# A nanobody against a DUF1488 protein, swap by swap

Our target was a DUF1488 domain-containing protein from Alcaligenaceae.

Target sequence: MSVNNIVINDNAVNDRSAHVIWFEAAAGERTIQAGVSWEVLRARFGAGVEEASLLDAYHGHRRTLHALAERKFRESHPLPVLLSSADFPSERAGR

Starting nanobody sequence: QVQLVESGGGLVQAGGSLRLSCAASGFTFSTSWDGWYRQAPGKQRELVAAIFPNGNTNYADFVKGRFTISRGNAKNTVYLQMNSLSVEDTAVYYCATVAPSDDSSVLQIYWGQGTQVTVSS

Structure prediction before any mutation:
Amino acid sequence: MSVNNIVINDNAVNDRSAHVIWFEAAAGERTIQAGVSWEVLRARFGAGVEEASLLDAYHGHRRTLHALAERKFRESHPLPVLLSSADFPSERAGR
Amino acid sequence: QVQLVESGGGLVQAGGSLRLSCAASGFTFSTSWDGWYRQAPGKQRELVAAIFPNGNTNYADFVKGRFTISRGNAKNTVYLQMNSLSVEDTAVYYCATVAPSDDSSVLQIYWGQGTQVTVSS
């Protein structure tokens, strides 16, 4: 899903300061700004340490990440939507 | 410790302009995601404009081309230029940045204290 009237880079943006991959997703007709932590990409989506590996993991799981961002947006409303470890309980232990 | 201080708010007549500034310490804006938000009485705080680490910008639909977010080159400052103001723009404006918390990979939004913008008709 692309942004309607906003000019933005279609690619995700790596934020080396915050350790986040920033991206845009849609929620209905709204564009939402979202980010996924490097930690989540490494822990849940198979990324390694290199920037290319983080971007590859993001792109390989783009549909899932966009859906989670949309869901979290509908539940909490502040932009940007941040996907961090707290949003992904472990399979064994949601502990 | 990340600290953000907004300035530049005030009273302005409809159709007028203001430029808001956000100064950071403990942190540099040139490599961060930063945003301006606003909150009117009785309403939720809402994103007005964002600037990404690569310099790309994004604006809420209600901005309609009237506002511009930018960074100072050698300064730890983010600006919001607001033109063609109307009474609906009256709110407290906050700058914000996203950074990891001190002791973990948990991302947090850090907020300034806000600056009041009041647009008179």

Every structure and every effect on binding here came from computation, not experiment.

## The binder's loops across the target's strands

We began in the binder's CDR2, with N to L at position 56, numbering straight along the chain. Predicted binding after this swap was sharply reduced. N56 had only grazed the target's N9, and the mutant could not be placed reliably, so the contacts did not explain the loss. Perhaps this spot preferred a polar side chain. The starting design remained our template, the best design so far and the basis for the next mutant.

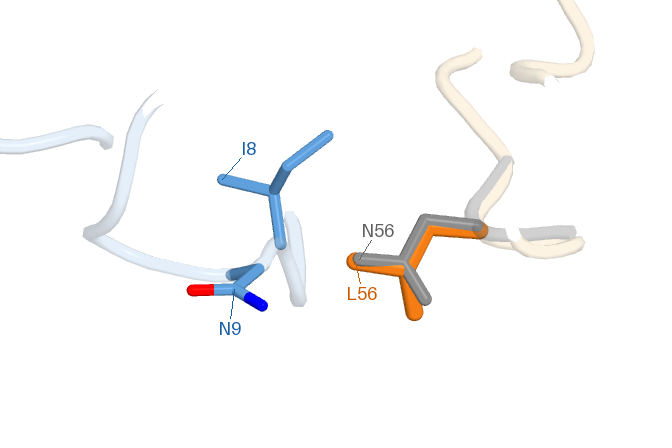
N to L at position 56, overlaid on the template's pose, with the old side chain gray, the new one orange, and target I8 and N9 blue. These views use one predicted model apiece and draw its polar contacts as dashes; a bond that most other predictions lack is treated as absent in the text.

With V to R at position 98, in CDR3, the binder was expected to bind far worse. V98 had rested against the target's W22 and L82, and no dependable pose emerged with arginine. A long, charged side chain probably fitted poorly where compact valine had met two hydrophobic neighbours.

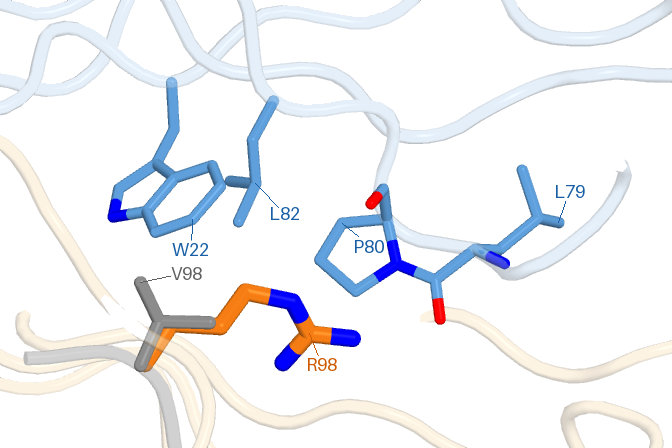
V to R at position 98, overlaid on the template's pose, with target W22, L79, P80 and L82.

The mutant with I to T at position 109, also in CDR3, was predicted to engage the target much less strongly than the template. I109 had only brushed the target's P80 and L82, and the mutant's placement was uncertain. Smaller, polar threonine may have covered that nonpolar patch less well, though such light contacts hardly accounted for so large a drop.

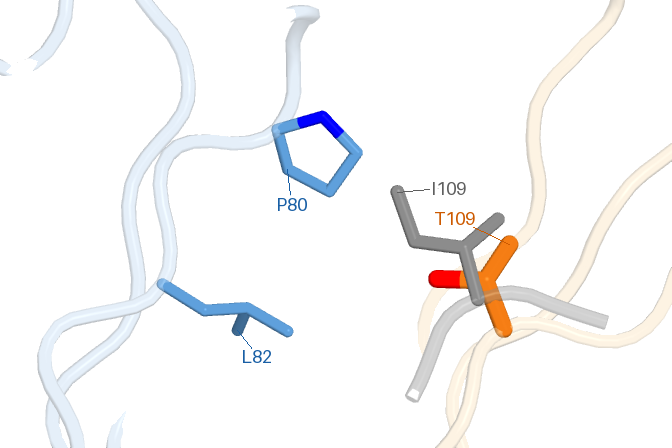
I to T at position 109, beside target P80 and L82.

After N to I at position 58, in CDR2, the binder showed a loss in predicted affinity. N58 had hydrogen-bonded to the target's E24 and Q33 while lying against Q33. The mutant gave no trustworthy pose, but an isoleucine side chain cannot form hydrogen bonds, which suggested a cause.

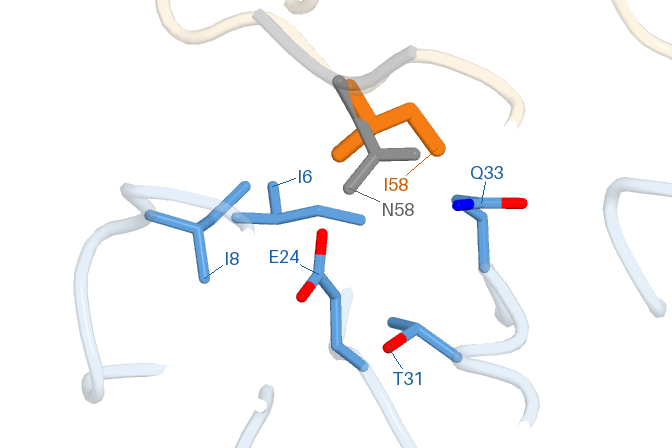
N to I at position 58, overlaid on the template's pose, with target residues including E24, T31 and Q33.

As for W to L at position 33, in CDR1, this mutant was modelled to bind far more loosely. The binder's W33 had pressed against the target's W22 and P80; with leucine, the arrangement of the complex was unclear. Leucine is hydrophobic too, so the breadth of the aromatic ring seemed to matter.

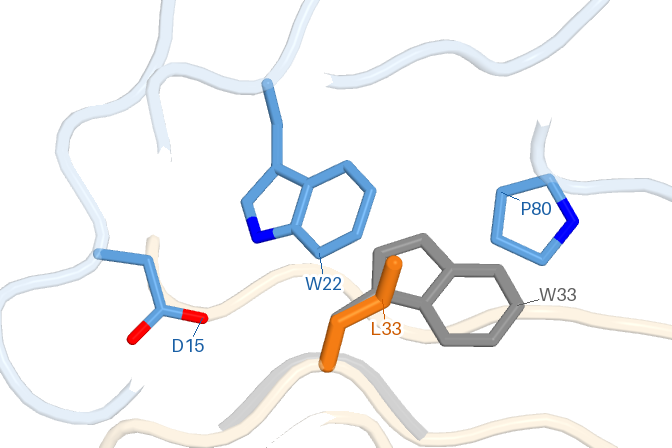
W to L at position 33, overlaid on the template's pose, with target D15, W22 and P80.

Back in CDR2, predicted binding after N to Y at position 54 was reduced. N54 had sat against the target's V13, and tyrosine's contacts could not be established. Its bulky ring may have been hard to accommodate, or the loop may have relied on asparagine's ease in tight turns.

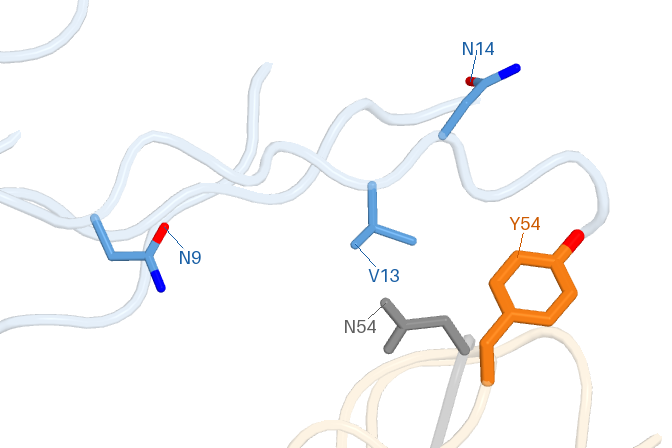
N to Y at position 54, near target N9, V13 and N14.

Next door, with P to L at position 53, the binder was expected to bind much worse. P53 had nestled among the target's V13, D15 and W22, whereas the mutant found no convincing placement. Proline is compact and restrains the backbone, so leucine plausibly disturbed both the fit and the shape of CDR2.

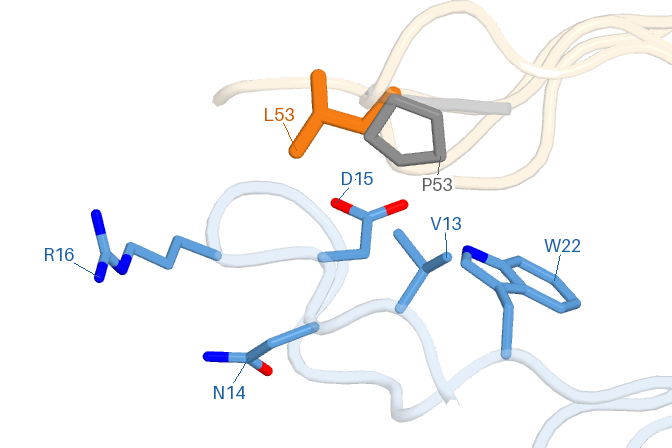
P to L at position 53, overlaid on the template's pose, with target residues including V13, D15 and W22.

The mutant with V to I at position 98 was predicted to engage far less strongly than the template. Isoleucine kept valine's branched, hydrophobic character and added just one carbon, yet no reliable pose resulted. The space that V98 filled against the target's W22 and L82 apparently had little room to spare.

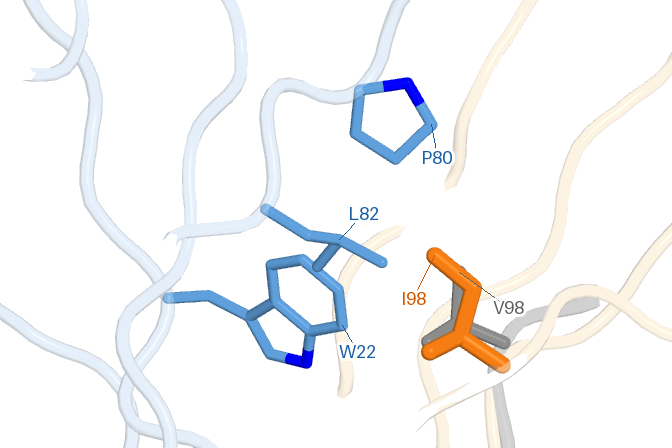
V to I at position 98, beside target W22, P80 and L82.

After F to P at position 52, in CDR2, computed affinity fell below the template's. F52 had lain against the target's W22 and Q33, and we could not tell where proline would sit. The swap removed a broad aromatic surface and constrained the backbone just ahead of the binder's P53; either could have hurt.

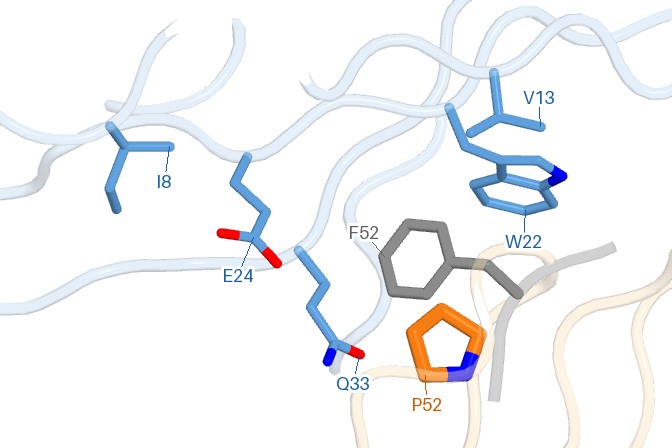
F to P at position 52, with target residues including W22, E24 and Q33.

Turning to V to K at position 98, the binder was modelled to hold the target far more loosely. Valine's contacts with the target's W22 and L82 again gave way to an uncertain pose. Arginine, isoleucine and lysine all exceed valine in size, so crowding offered a common explanation where charge alone could not.

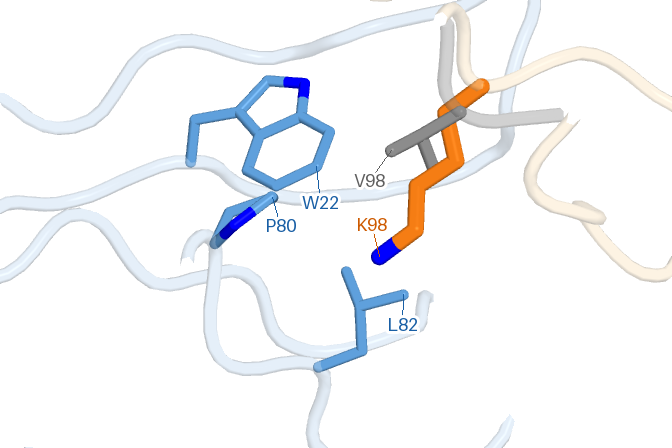
V to K at position 98, overlaid on the template's pose, with target W22, P80 and L82.

## The middle of CDR3 and the flank of CDR2

Predicted binding after S to G at position 104, in CDR3, was improved. S104 had made no lasting contact with the target, and G104 only skimmed the target's E39, too little to explain the gain. Glycine allows backbone angles that other residues resist, and may have let the loop settle more comfortably. This mutant became the template.

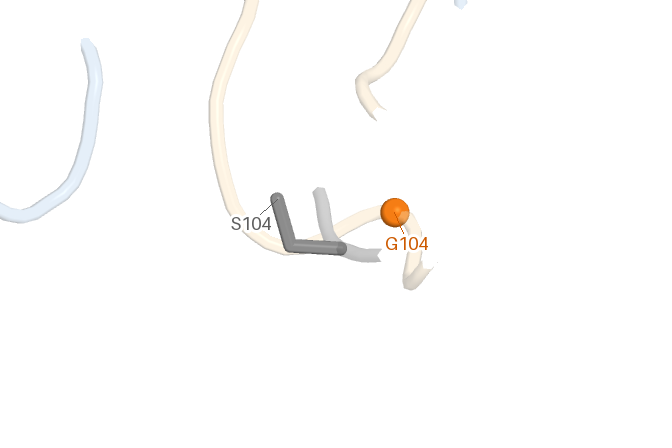
S to G at position 104, with no target residue near enough to draw.

With N to R at position 56 added, the binder was expected to bind better. In this template N56 had no consistent partner, while R56 just reached the target's N11. Arginine's long side chain ends in a polar group, which may have suited that target loop as leucine had not, although the contact was faint. We carried R56 forward alongside G104.

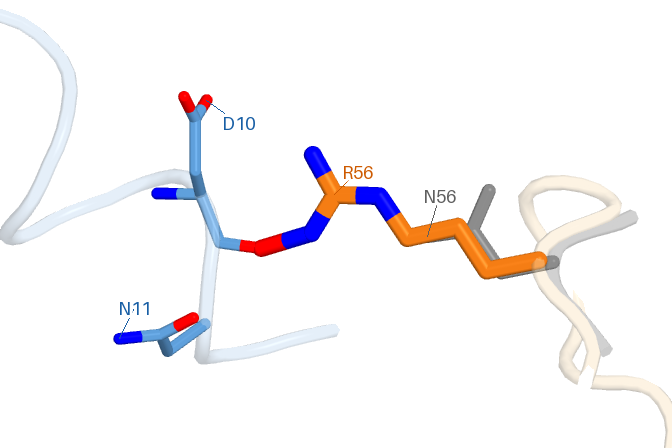
N to R at position 56, near target D10 and N11.

The mutant with N to K at position 58 was predicted to engage less strongly than the new template. N58 had both touched and hydrogen-bonded to the target's Q33; K58 still touched it but lost the bond. Taken with the isoleucine result, this suggested that the site favoured asparagine's short, well-placed amide. We kept N58.

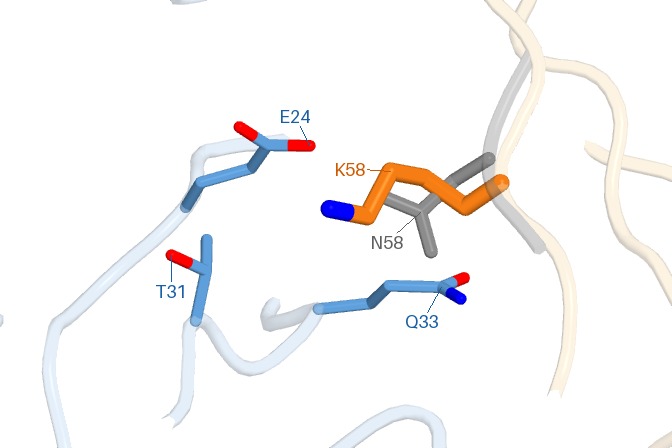
N to K at position 58, beside target E24, T31 and Q33.

## The target's S17–A18 loop and neighbouring strands

After A to R at position 99, in CDR3, the binder showed a gain in predicted affinity. A99 had made only glancing contact with the target's A18. R99 hydrogen-bonded to the target's S17, including its backbone. Arginine probably supplied the reach and hydrogen-bond donors that alanine's methyl group lacked. It joined G104 and R56 in the template.

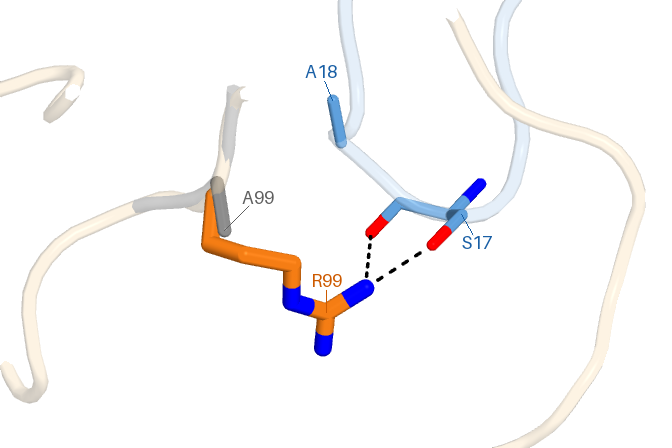
A to R at position 99, beside target S17 and A18.

As for P to M at position 100, this mutant was modelled to bind much more loosely. P100 had sat against the target's A18, while M100 merely brushed A18 and the target's S37. Elsewhere, the binder's R56 lost its packing against target N11, its N58 lost the hydrogen bond to target Q33, and its R99 lost the bond to the backbone of target S17. Such scattered losses suggested that rigid proline helped seat the binder.

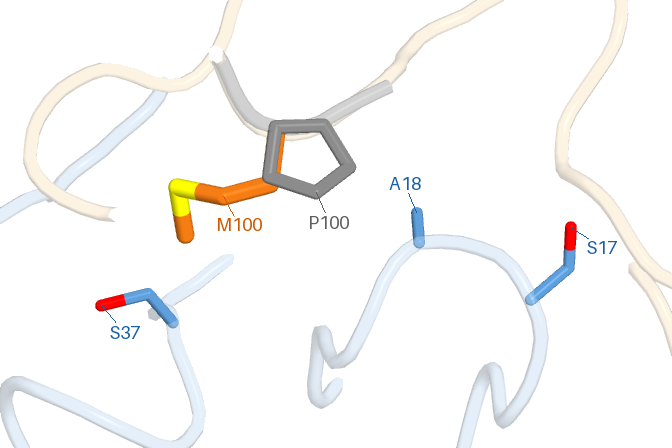
P to M at position 100, with target S17, A18 and S37.

Further along CDR3, predicted binding after Q to Y at position 108 was essentially unchanged. Neither side chain kept in contact with the target, which probably explained the tolerance. The binder's P100 picked up a contact with the target's H19, without evident benefit, and the template retained Q108.

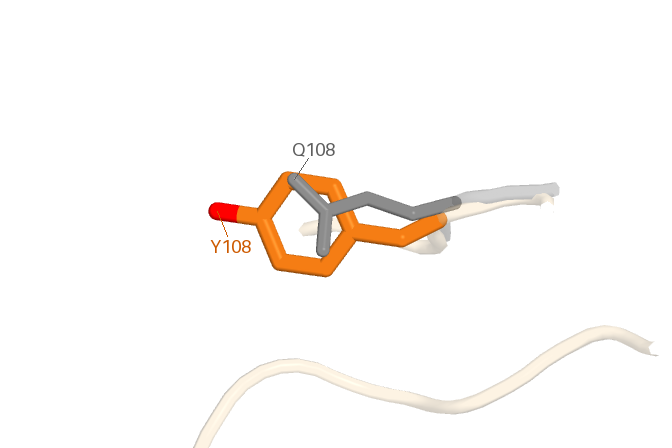
Q to Y at position 108, with no target residue close enough to show.

With L to I at position 107, the binder was expected to bind worse. L107 had fitted against the target's V20, S37, L82 and S84, and I107 kept all but S84. The binder's I109 also came away from target L82, and its R99 lost the bond to the backbone of target S17. A new salt bridge from binder R56 to target E24 did not make up the difference. Branching nearer the backbone may have nudged CDR3 out of place.

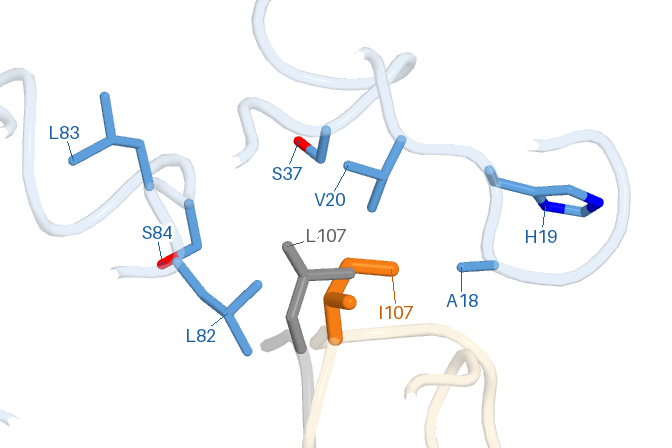
L to I at position 107, with target residues including V20, S37, L82 and S84.

In CDR1, the mutant with W to K at position 33 was predicted to engage far less strongly than the template. Like tryptophan, lysine touched the target's W22, hydrogen-bonded to target Q33 and bonded through its own backbone to target D15. It no longer met the target's P80, however.

Other contacts shifted too. The binder's L47 left target L79, and its Y37 traded a hydrogen bond to the L79 backbone for simple packing. Its F52 lost target Q33 and gained target V13, while its T31 gained a backbone-to-backbone bond with target S17. As with leucine, a narrower side chain seemed unable to replace the ring spanning the target's W22 and P80.

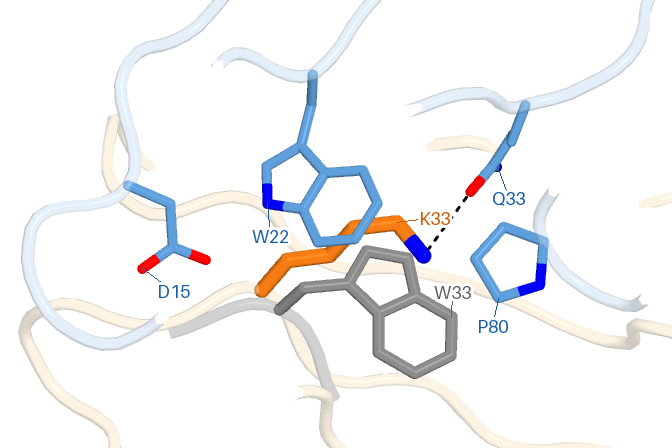
W to K at position 33, with target D15, W22, Q33 and P80.

After P to R at position 100, the binder showed a loss in computed affinity. R100 preserved proline's contact with the target's A18, and added a hydrogen bond to that residue's backbone and a salt bridge with target E39. But the binder's W33 lost its hydrogen bonds to target D15 and Q33, and its R99 lost the bond to the backbone of target S17. The new polar contacts may have softened the cost seen with methionine, without replacing proline's hold on the loop's shape.

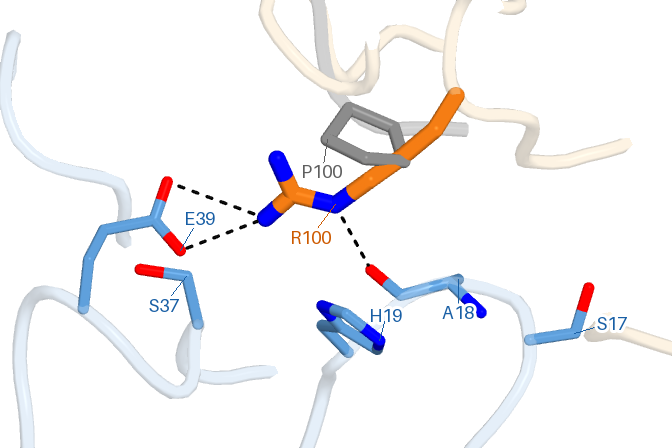
P to R at position 100, with target residues including S17, A18 and E39.

## The interface as a whole

The best design carried three swaps: S to G at position 104, N to R at position 56 and A to R at position 99. It was predicted to bind far better than the start, and its interface was modelled with confidence.

Final nanobody sequence: QVQLVESGGGLVQAGGSLRLSCAASGFTFSTSWDGWYRQAPGKQRELVAAIFPNGRTNYADFVKGRFTISRGNAKNTVYLQMNSLSVEDTAVYYCATVRPSDDGSVLQIYWGQGTQVTVSS

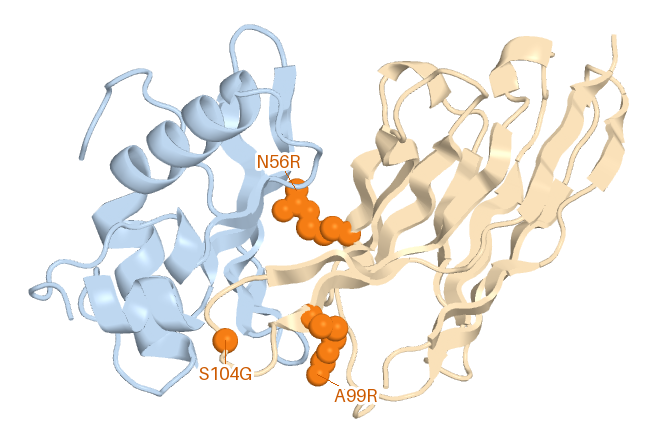
The whole final complex, with the target pale blue, the binder pale orange and the side chains that differ from the start as orange spheres.

So what did this target want from a binder? Above all, the predictions favoured a close nonpolar fit around its W22, supplied by the binder's aromatic W33 and F52 and its compact P53 and V98. Nearby, they favoured the binder's hydrophobic L107 and I109 against target L82. The framework's Y37 and L47 met target L79, though neither was varied.

Around that core, the predictions favoured polar side chains of the right reach: asparagine at 54 beside target V13, asparagine at 58 bonding to target Q33, and arginines at 56 and 99 meeting target N11 and S17. In CDR3 they also favoured proline at 100 and glycine at 104, probably for loop shape. Beside that glycine, the backbone of the binder's S105 hydrogen-bonded to the target's S84, S85 and A86 in the final model.

The predictions argued against larger residues at 53, 54 and 98, against giving up the rings at 33, 52 and 100, and against hydrophobic replacements at 56 and 58. Even conservative swaps at 98 and 107 lowered predicted binding, and a new salt bridge was no assurance of a gain when established contacts were lost elsewhere.